Student: The target is pyrrolidone-carboxylate peptidase from Alphaproteobacteria.

Target sequence: MRHTVKTILVTGFSPFPGAPVNPTEKLMRRLPKRLGRNRSGACFVFHVLPTTWAGRWQVTEKLRLEIRPDAIVHFGVDGTRRTLNIETRAVNRATRVRPDAEGHSPGRPELGSGQQRARSATLPGRALLRAAGTAGAPAALSTDAGTYLCNATLWDSLGSGIPSIFVHVPSLPRGRRDRRPPFHVIEDAAVRLLQETARRLR

Starting antibody Fv: VH: EVQLVQSGAEVKKPGASVKVSCKASGYTFTKKVMHWVRQAPGQGLEWMGRINPNSGATNYAQKFQGRVTMTRDTSISTAYMELSRLRSDDTAVYYCARGIMDYWGQGTLVTVSS VL: QSVLTQPPSVSEAPRQRVTISCSGSSSDFESLYVHWYQQLPGKAPKLLIYYNFLRAAGVSDRFSGSKSGTSASLAISGLQSEDEADYYCAAVDEARASTVFGGGTKLTVL

Co-folded model of the target and the binder:
């Protein structure tokens, strides 16, 4: 029996105006230390994406072509969330009223030129939700990743045919009265979620 | 074809101001930020700031805060950089560059001498 | 506020490989994207590498970029005499909408 090591591409986003601290960038630095090499039968590759329309696409496309991953898990911060949200749907829309970190906006309101209006995540959201929950993280499924960089990134990866999903994380808590999960809870949840992803690729 | 065409060389006295223009063509002017970068003779590149041509919002390097003003006129696809209270060490070639600085203007020499 | 340090000069023989480093002085450097520019004498700078490792259109595959921790690198393989130029890294801070250039590196092909 031949056993092929599966490769999982994992991404976060850089800080940007509105999220000067981006926990998903820190995740990309911390997760390599937490995930053993192919003990689960998977190799994880970590990258931080730029928070620009063109750059996040160009970087992600190059990574998909060079790494040829068996699955992609994207992480992004959304300051309006209080839980981890596992995004199960991307829509064929790109907001033109919210510029990116370099002041750029999309040329068209659609991400793709075809008739497809939405793409469903191709990694098992319910199973990943349960895995994140075993770390004590508050988490939920979501069908609304918005129409900005996070949605666009999930849309593009689903369009590649590679099994993909997006995880929104809340901003880190500010002070004692903030009940959002601290970073170590987010990190633990990400570890459990990625281990479950690797298990599911077998 | 993307082009950035800058105004001509200028000679100024210390204490004066200079305003350099950068006319863009070959792309939608309002969809890319415009940077201003200078280079003193024999020296390296020095970022001065940027402007979002759609909103007019600016971000300046701390060194130039209070002396530099970046503006634009979207009707003629032109960005401007004005530097006030000029000193002899402001003698440099001034460049505009769009976006990730994938396209640069030809440069404008500003000489500050008494 | 970031300071980017590049060696003032590097030299190497034709057809060999050279690496030009770019180091940030602060912990913030890990969050920054690095672009690389080539400047030939008397010319405006030309983009070579952006977002750490993407090659600009029309740039030879002899040029490559990487970034790890507090350091970024531009590598040039198969050195040619026309590669003699000044090379600048730039670190982009998307959160502050700001950019900083390194001091530049003069490459001599011996």
């Amino acid at each position: 029996m031949r056993h092929t090591v599966k490769t999982i591409l994992v991404t976060g986003f850089s800080p940007f105006p509105g999220a000067p601290v981006n926990p998903t960038e820190k995740l990309m630095r911390r997760l390599p230390k937490r995930l053993g090499r192919n003990r689960s039968g998977a190799c994880f590759v970590f990258h931080v994406l730029p928070t620009t329309w063109a750059g996040r696409w160009q970087v992600t496309e190059k990574l998909r072509l060079e790494i040829r991953p068996d699955a992609i898990v994207h992480f992004g911060v959304d300051g309006t969330r209080r839980t981890l949200n596992i995004e199960t749907r991307a829509v064929n829309r790109a907001t033109r009223v919210r510029p990116d970190a370099e002041g750029h906006s999309p040329g068209r309101p659609e991400l793709g030129s075809g008739q497809q209006r939405a793409r469903s995540a191709t990694l098992p959201g319910r199973a990943l939700l349960r895995a994140a929950g075993t770390a004590g993280a508050p988490a939920a499924l979501s069908t609304d990743a918005g129409t900005y960089l996070c949605n666009a990134t999930l849309w593009d990866s689903l369009g590649s045919g590679i099994p993909s999903i997006f995880v929104h994380v809340p901003s880190l808590p500010r002070g004692r009265r903030d009940r959002r999960p601290p970073f170590h809870v987010i990190e633990d949840a990400a570890v459990r979620l990625l281990q479950e992803t690797a298990r599911r690729l077998r | 074809e993307v082009q950035l065409v800058q105004s001509g060389a200028e000679v100024k006295k210390p204490g004066a101001s200079v305003k350099v223009s950068c006319k863009a063509s070959g792309y939608t002017f309002t969809k890319k930020v415009m940077h201003w970068v200078r280079q003193a003779p024999g020296q390296g590149l020095e970022w001065m700031g940027r402007i979002n041509p759609n909103s007019g919002a600016t971000n300046y390097a701390q060194k130039f805060q209070g002396r530099v003003t970046m503006t634009r006129d979207t009707s003629i696809s032109t960005a401007y950089m004005e530097l006030s209270r000029l000193r002899s060490d402001d003698t440099a070639v001034y460049y505009c560059a769009r976006g990730i600085m994938d396209y640069w203007g030809q440069g404008t020499l500003v000489t500050v001498s008494s | 506020q970031s300071v980017l340090t590049q060696p003032p000069s590097v030299s190497e023989a034709p057809r060999q490989r050279v690496t030009i480093s770019c180091s940030g002085s602060s912990s913030d450097f890990e969050s920054l994207y690095v672009h690389w520019y080539q400047q030939l004498p008397g010319k405006a700078p030309k983009l070579l590498i952006y977002y750490n490792f993407l090659r600009a259109a029309g740039v030879s595959d002899r040029f490559s970029g990487s970034k790890s921790g507090t350091s970024a690198s531009l590598a040039i393989s198969g050195l040619q005499s026309e590669d003699e130029a000044d090379y600048y890294c730039a670190a982009v801070d998307e959160a502050r909408a700001s950019t900083v250039f390194g001091g530049g590196t003069k490459l001599t092909v011996l």

All structures and binding outcomes here are computed, and none is measured.

Numbering sequentially along each chain, what does Y to R at light-chain position 50 do?

Tutor: It comes out behind the starting design in the prediction. This framework tyrosine hydrogen bonds to the target's Q58 and also rests against it. Arginine keeps a hydrogen bond but loses the close fit, which suggests that the ring's flat surface matters too.

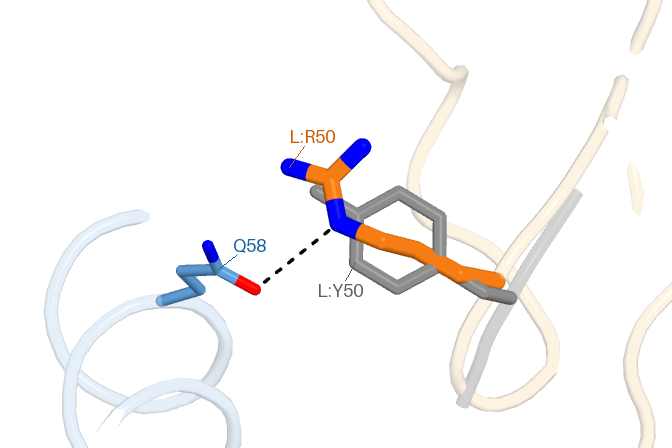
Y to R at light-chain position 50 beside target Q58, with the old side chain gray, the new one orange and target residues blue. In every panel, a dashed line is a polar contact in that particular model; a bond that most other predictions lack is treated as absent in the text.

Student: What about L to N at light-chain position 54?

Tutor: That variant falls far behind in the prediction. The leucine, in CDR-L2, lies against Q58, V59 and K62 on a target helix. With asparagine, the model finds no reliable placement for the antibody. A polar amide is probably a poor partner for valine and the hydrocarbon stems of its neighbors.

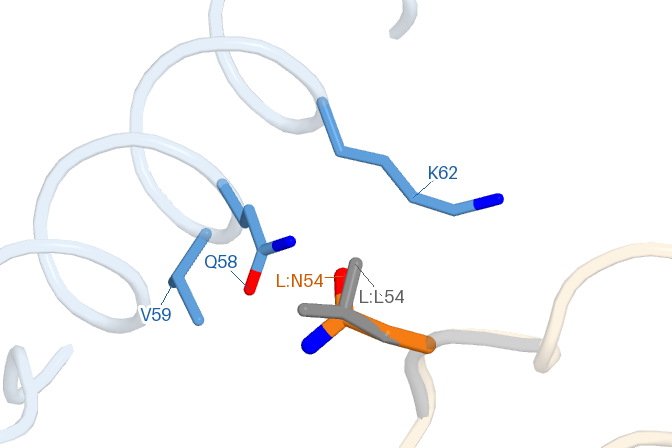
L to N at light-chain position 54, laid onto the earlier pose, with target Q58, V59 and K62.

Student: And S to W at light-chain position 31?

Tutor: The prediction puts it far behind. This CDR-L1 serine hydrogen bonds to the target's E25, whereas the tryptophan variant has no dependable binding pose. The large ring may not fit where a small hydroxyl meets the acid.

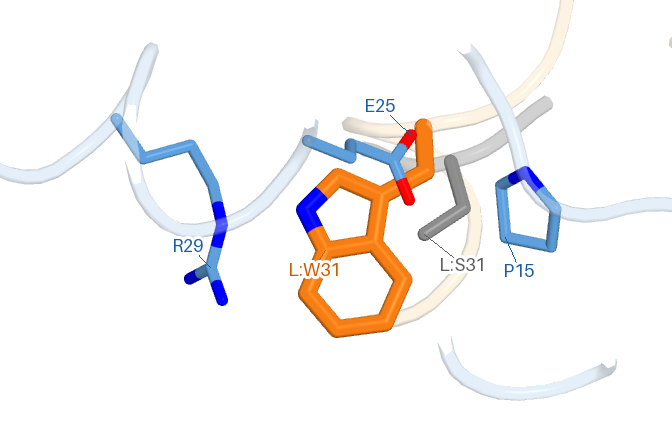
S to W at light-chain position 31, with target P15, E25 and R29.

Student: How does A to F at light-chain position 95 fare?

Tutor: It comes out far behind in the prediction. The alanine, in CDR-L3, nestles against P15 and F16 in a target loop. Phenylalanine might seem suited to such nonpolar neighbors, but the modelled complex becomes uncertain, perhaps because there is room for little more than a methyl group.

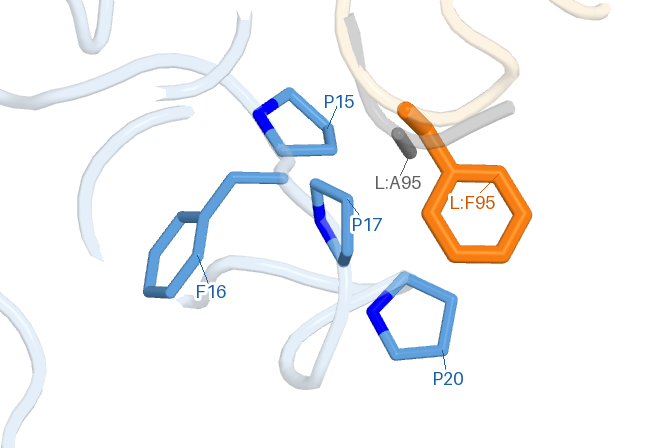
A to F at light-chain position 95, with target P15, F16, P17 and P20.

Student: What happens with L to M at light-chain position 32?

Tutor: This variant comes out ahead in the prediction and becomes the current lead. Neither residue at this CDR-L1 position touches the target consistently, and light-chain E30 actually loses its close fit against the target's R29. The contacts do not explain the gain, though methionine could subtly change how the loop sits.

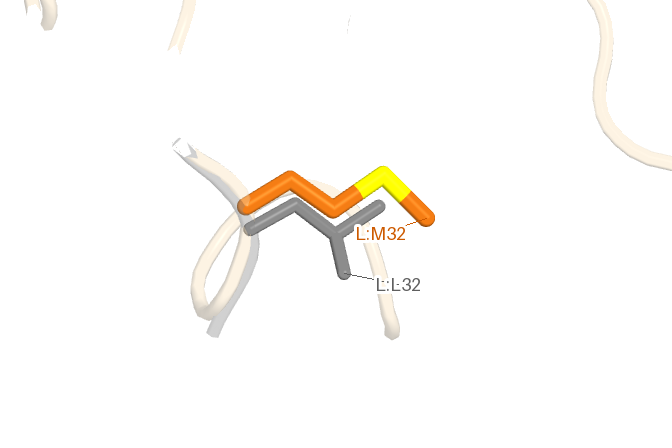
L to M at light-chain position 32, with no target residue close enough to be drawn.

Student: With M32 in place, what about K to A at heavy-chain position 32?

Tutor: It lands far behind the current lead in the prediction. Lysine and alanine both merely graze the target's H104 from CDR-H1, so the contacts leave this drop unexplained. The lysine stays.

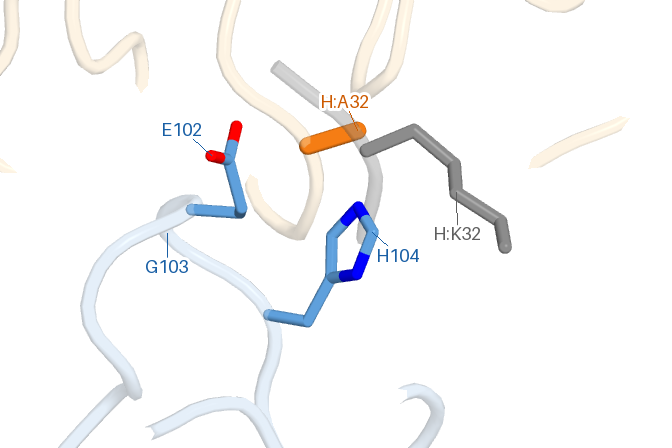
K to A at heavy-chain position 32, with target E102, G103 and H104.

Student: What does Y to F at light-chain position 33 do?

Tutor: It moves ahead in the prediction, and the current lead now carries both M32 and F33. The CDR-L1 tyrosine lies against the target's S14 and P50 and hydrogen bonds to the backbone of V48 and L49. Phenylalanine gives up that bonding but fits against all of these residues. Burying a hydroxyl means stripping away its water, and here the hydrogen bonds may not repay that cost.

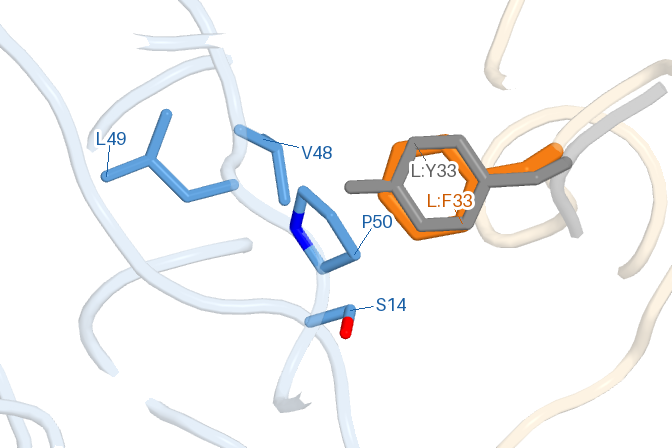
Y to F at light-chain position 33, with target S14, V48, L49 and P50.

Student: How about L to Y at light-chain position 54?

Tutor: The variant finishes far behind in the prediction. Leucine's fit against the target's Q58, V59 and K62 gives way to a complex the model cannot place with confidence. Taken with the asparagine result, this suggests the site needs both nonpolar character and moderate size.

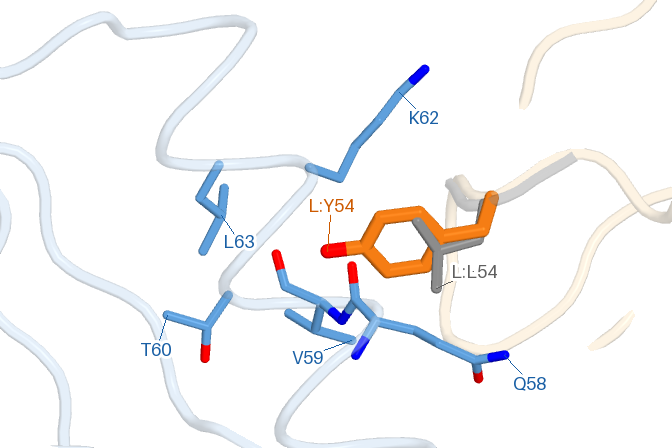
L to Y at light-chain position 54, laid onto the earlier pose, with target Q58, V59, T60, K62 and L63.

Student: And A to D at light-chain position 95?

Tutor: That comes out behind in the prediction, though less severely than phenylalanine did. Aspartate keeps contact with the target's P15 and F16 and also reaches P20. None of their side chains can compensate a negative charge, which may outweigh the added contact. Alanine, both small and nonpolar, stays.

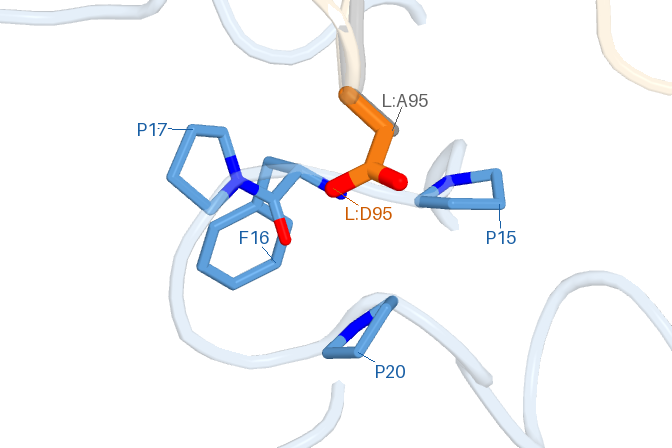
A to D at light-chain position 95, with target P15, F16, P17 and P20.

Student: What about E to Q at light-chain position 94?

Tutor: It comes out ahead in the prediction, so Q94 joins the current lead. The CDR-L3 glutamate hydrogen bonds to the target's S14 and T51 and sits against P50 and A101. Glutamine keeps these contacts, except that it bonds to T51 only through that residue's backbone. It also touches and hydrogen bonds to the target's E102. In the starting design, the glutamate lies close to that acid, so replacing repulsion with a hydrogen bond is a plausible explanation.

The heavy-chain contacts shift too. V33 trades the target's E102 for G103 and H104, while R50 loses its bond to the A101 backbone and settles against E102.

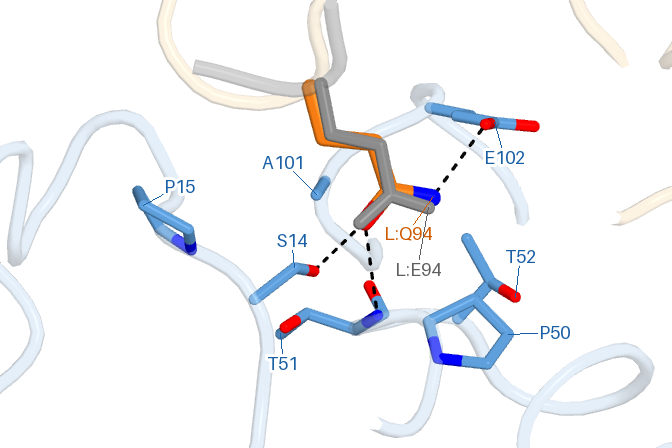
E to Q at light-chain position 94, with target S14, P15, P50, T51, T52, A101 and E102.

Student: How does F to V at light-chain position 33 compare?

Tutor: It drops behind the current lead in the prediction. Phenylalanine lies against the target's S14, L49 and P50, but valine makes no lasting contact, and light-chain Q94 also loses touch with P50. Valine is nonpolar but apparently too short to reach.

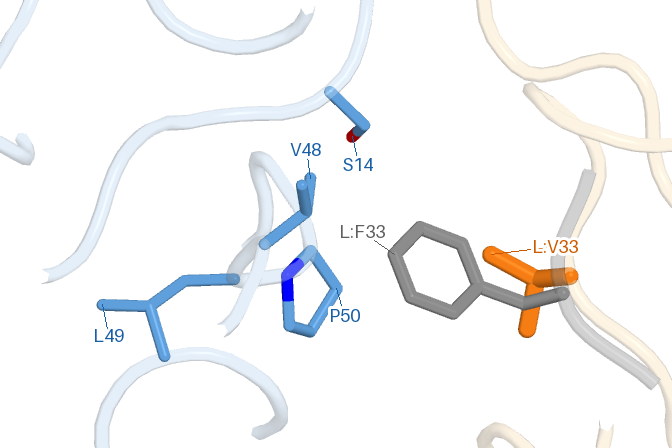
F to V at light-chain position 33, with target S14, V48, L49 and P50.

Student: And F to S at light-chain position 33?

Tutor: The prediction places it behind as well. Serine only brushes the target's P50, light-chain Q94 again loses that proline, and heavy-chain V33 loses its fit against H104. Both small replacements suggest that the ring fills space and helps seat neighboring residues, so F33 stays.

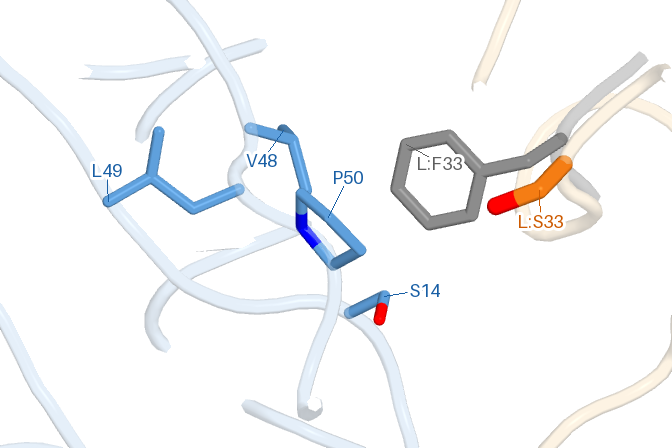
F to S at light-chain position 33, with target S14, V48, L49 and P50.

Student: What does K to F at heavy-chain position 31 do?

Tutor: It comes out about level in the prediction, and the current lead keeps its lysine. That CDR-H1 lysine sits near the target's R96, another positive charge. Phenylalanine removes the like-charge pairing and rests against R96, S105 and G107, while the backbone hydrogen bond to S105 persists. The contacts look more favorable, yet bring no predicted gain.

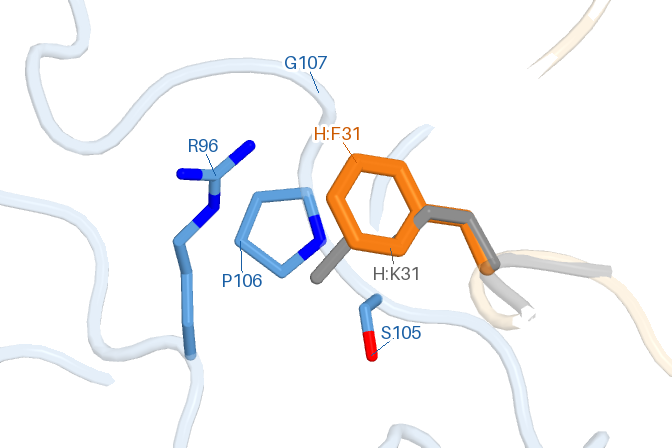
K to F at heavy-chain position 31, with target R96, S105, P106 and G107.

Student: What about G to L at heavy-chain position 99?

Tutor: This one comes out behind in the prediction. The CDR-H3 glycine makes only glancing contact with the target's H104. Leucine skims both E102 and H104, while light-chain Q94 loses its close fit against E102. The added bulk may disturb that arrangement without supplying a useful contact.

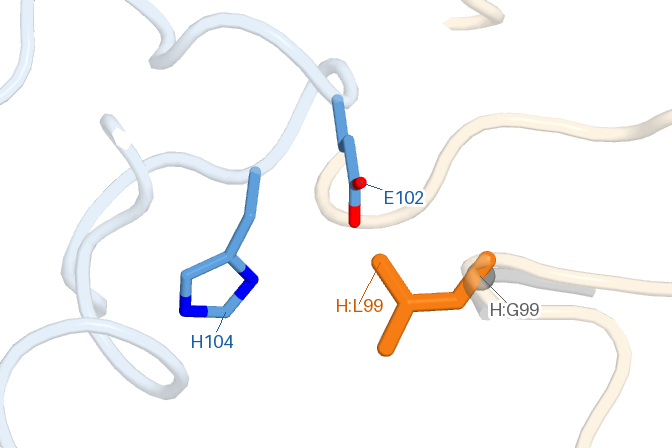
G to L at heavy-chain position 99, with target E102 and H104.

Student: How does Q to W at light-chain position 94 fare?

Tutor: It ends up behind in the prediction. Tryptophan lies against the target's T52, A101 and E102, but loses glutamine's hydrogen bonds to S14, E102 and the T51 backbone, along with its contact with P50. Light-chain A95 also comes away from P15 and F16. Heavy-chain N52 gains a bond to the target's G103 backbone, which seems too little to compensate.

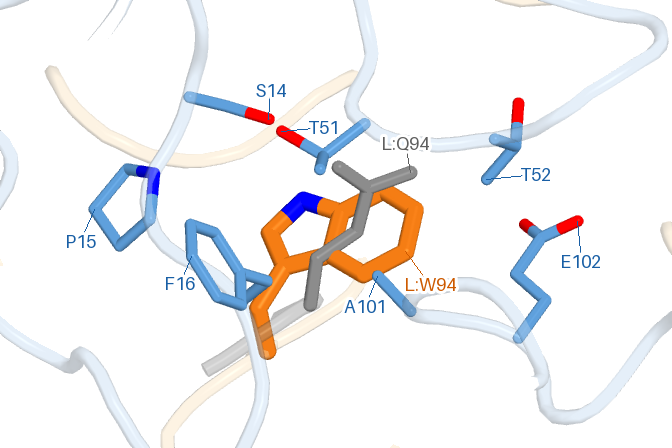
Q to W at light-chain position 94, with target S14, P15, F16, T51, T52, A101 and E102.

Student: And G to S at heavy-chain position 99?

Tutor: It finishes roughly even in the prediction, so the glycine stays. Serine, like glycine, just grazes the target's H104. The position appears to tolerate a small side chain better than it does leucine.

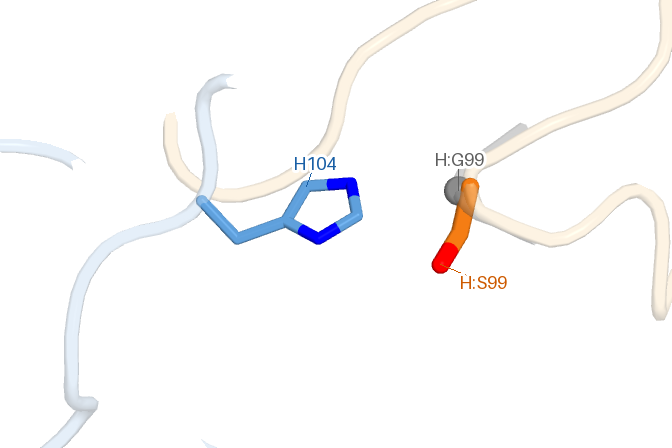
G to S at heavy-chain position 99, with target H104.

Student: Which design is best overall?

Tutor: The one with three light-chain substitutions: L to M at position 32, Y to F at position 33 and E to Q at position 94. It comes out far ahead of the start in the prediction, with a confidently modelled interface.

Final sequence: VH: EVQLVQSGAEVKKPGASVKVSCKASGYTFTKKVMHWVRQAPGQGLEWMGRINPNSGATNYAQKFQGRVTMTRDTSISTAYMELSRLRSDDTAVYYCARGIMDYWGQGTLVTVSS VL: QSVLTQPPSVSEAPRQRVTISCSGSSSDFESMFVHWYQQLPGKAPKLLIYYNFLRAAGVSDRFSGSKSGTSASLAISGLQSEDEADYYCAAVDQARASTVFGGGTKLTVL

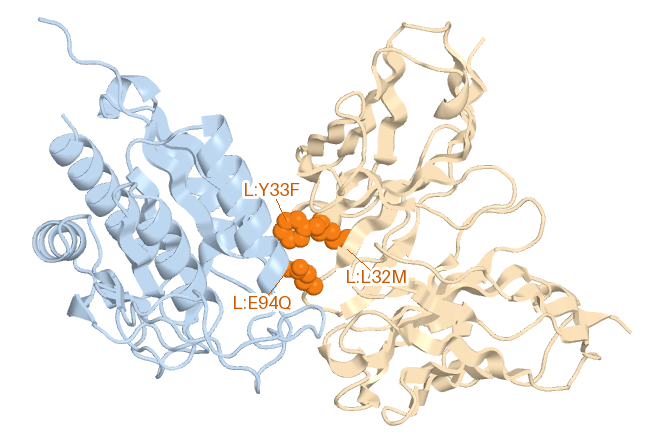
The whole final complex, with the target pale blue, the binder pale orange and side chains that differ from the start as orange spheres.

Student: So what does this target want from a binder?

Tutor: The predictions favor an interface carried mostly by light-chain residues. Position 33 does best with phenylalanine against the target's L49 and P50, and position 94 with a neutral amide that bonds to S14, T51 and E102. They favor small side chains beside the target's E25 and P15, namely serine at light-chain 31 and alanine at 95, and methionine at 32 for unclear reasons.

Along the target helix from G55 to L63, light-chain Y50 and L54 are preferred over the replacements tried. Y51 and F53 add aromatic contacts there, and heavy-chain V33 and R50 meet the target's E102 to H104 loop, though none of these is varied. The predictions also favor keeping heavy-chain K32 and a small residue at heavy-chain 99.

They argue against large rings at light-chain 31, 54, 94 and 95, acids at 94 and 95, a polar amide at 54, and shrinking the ring at 33.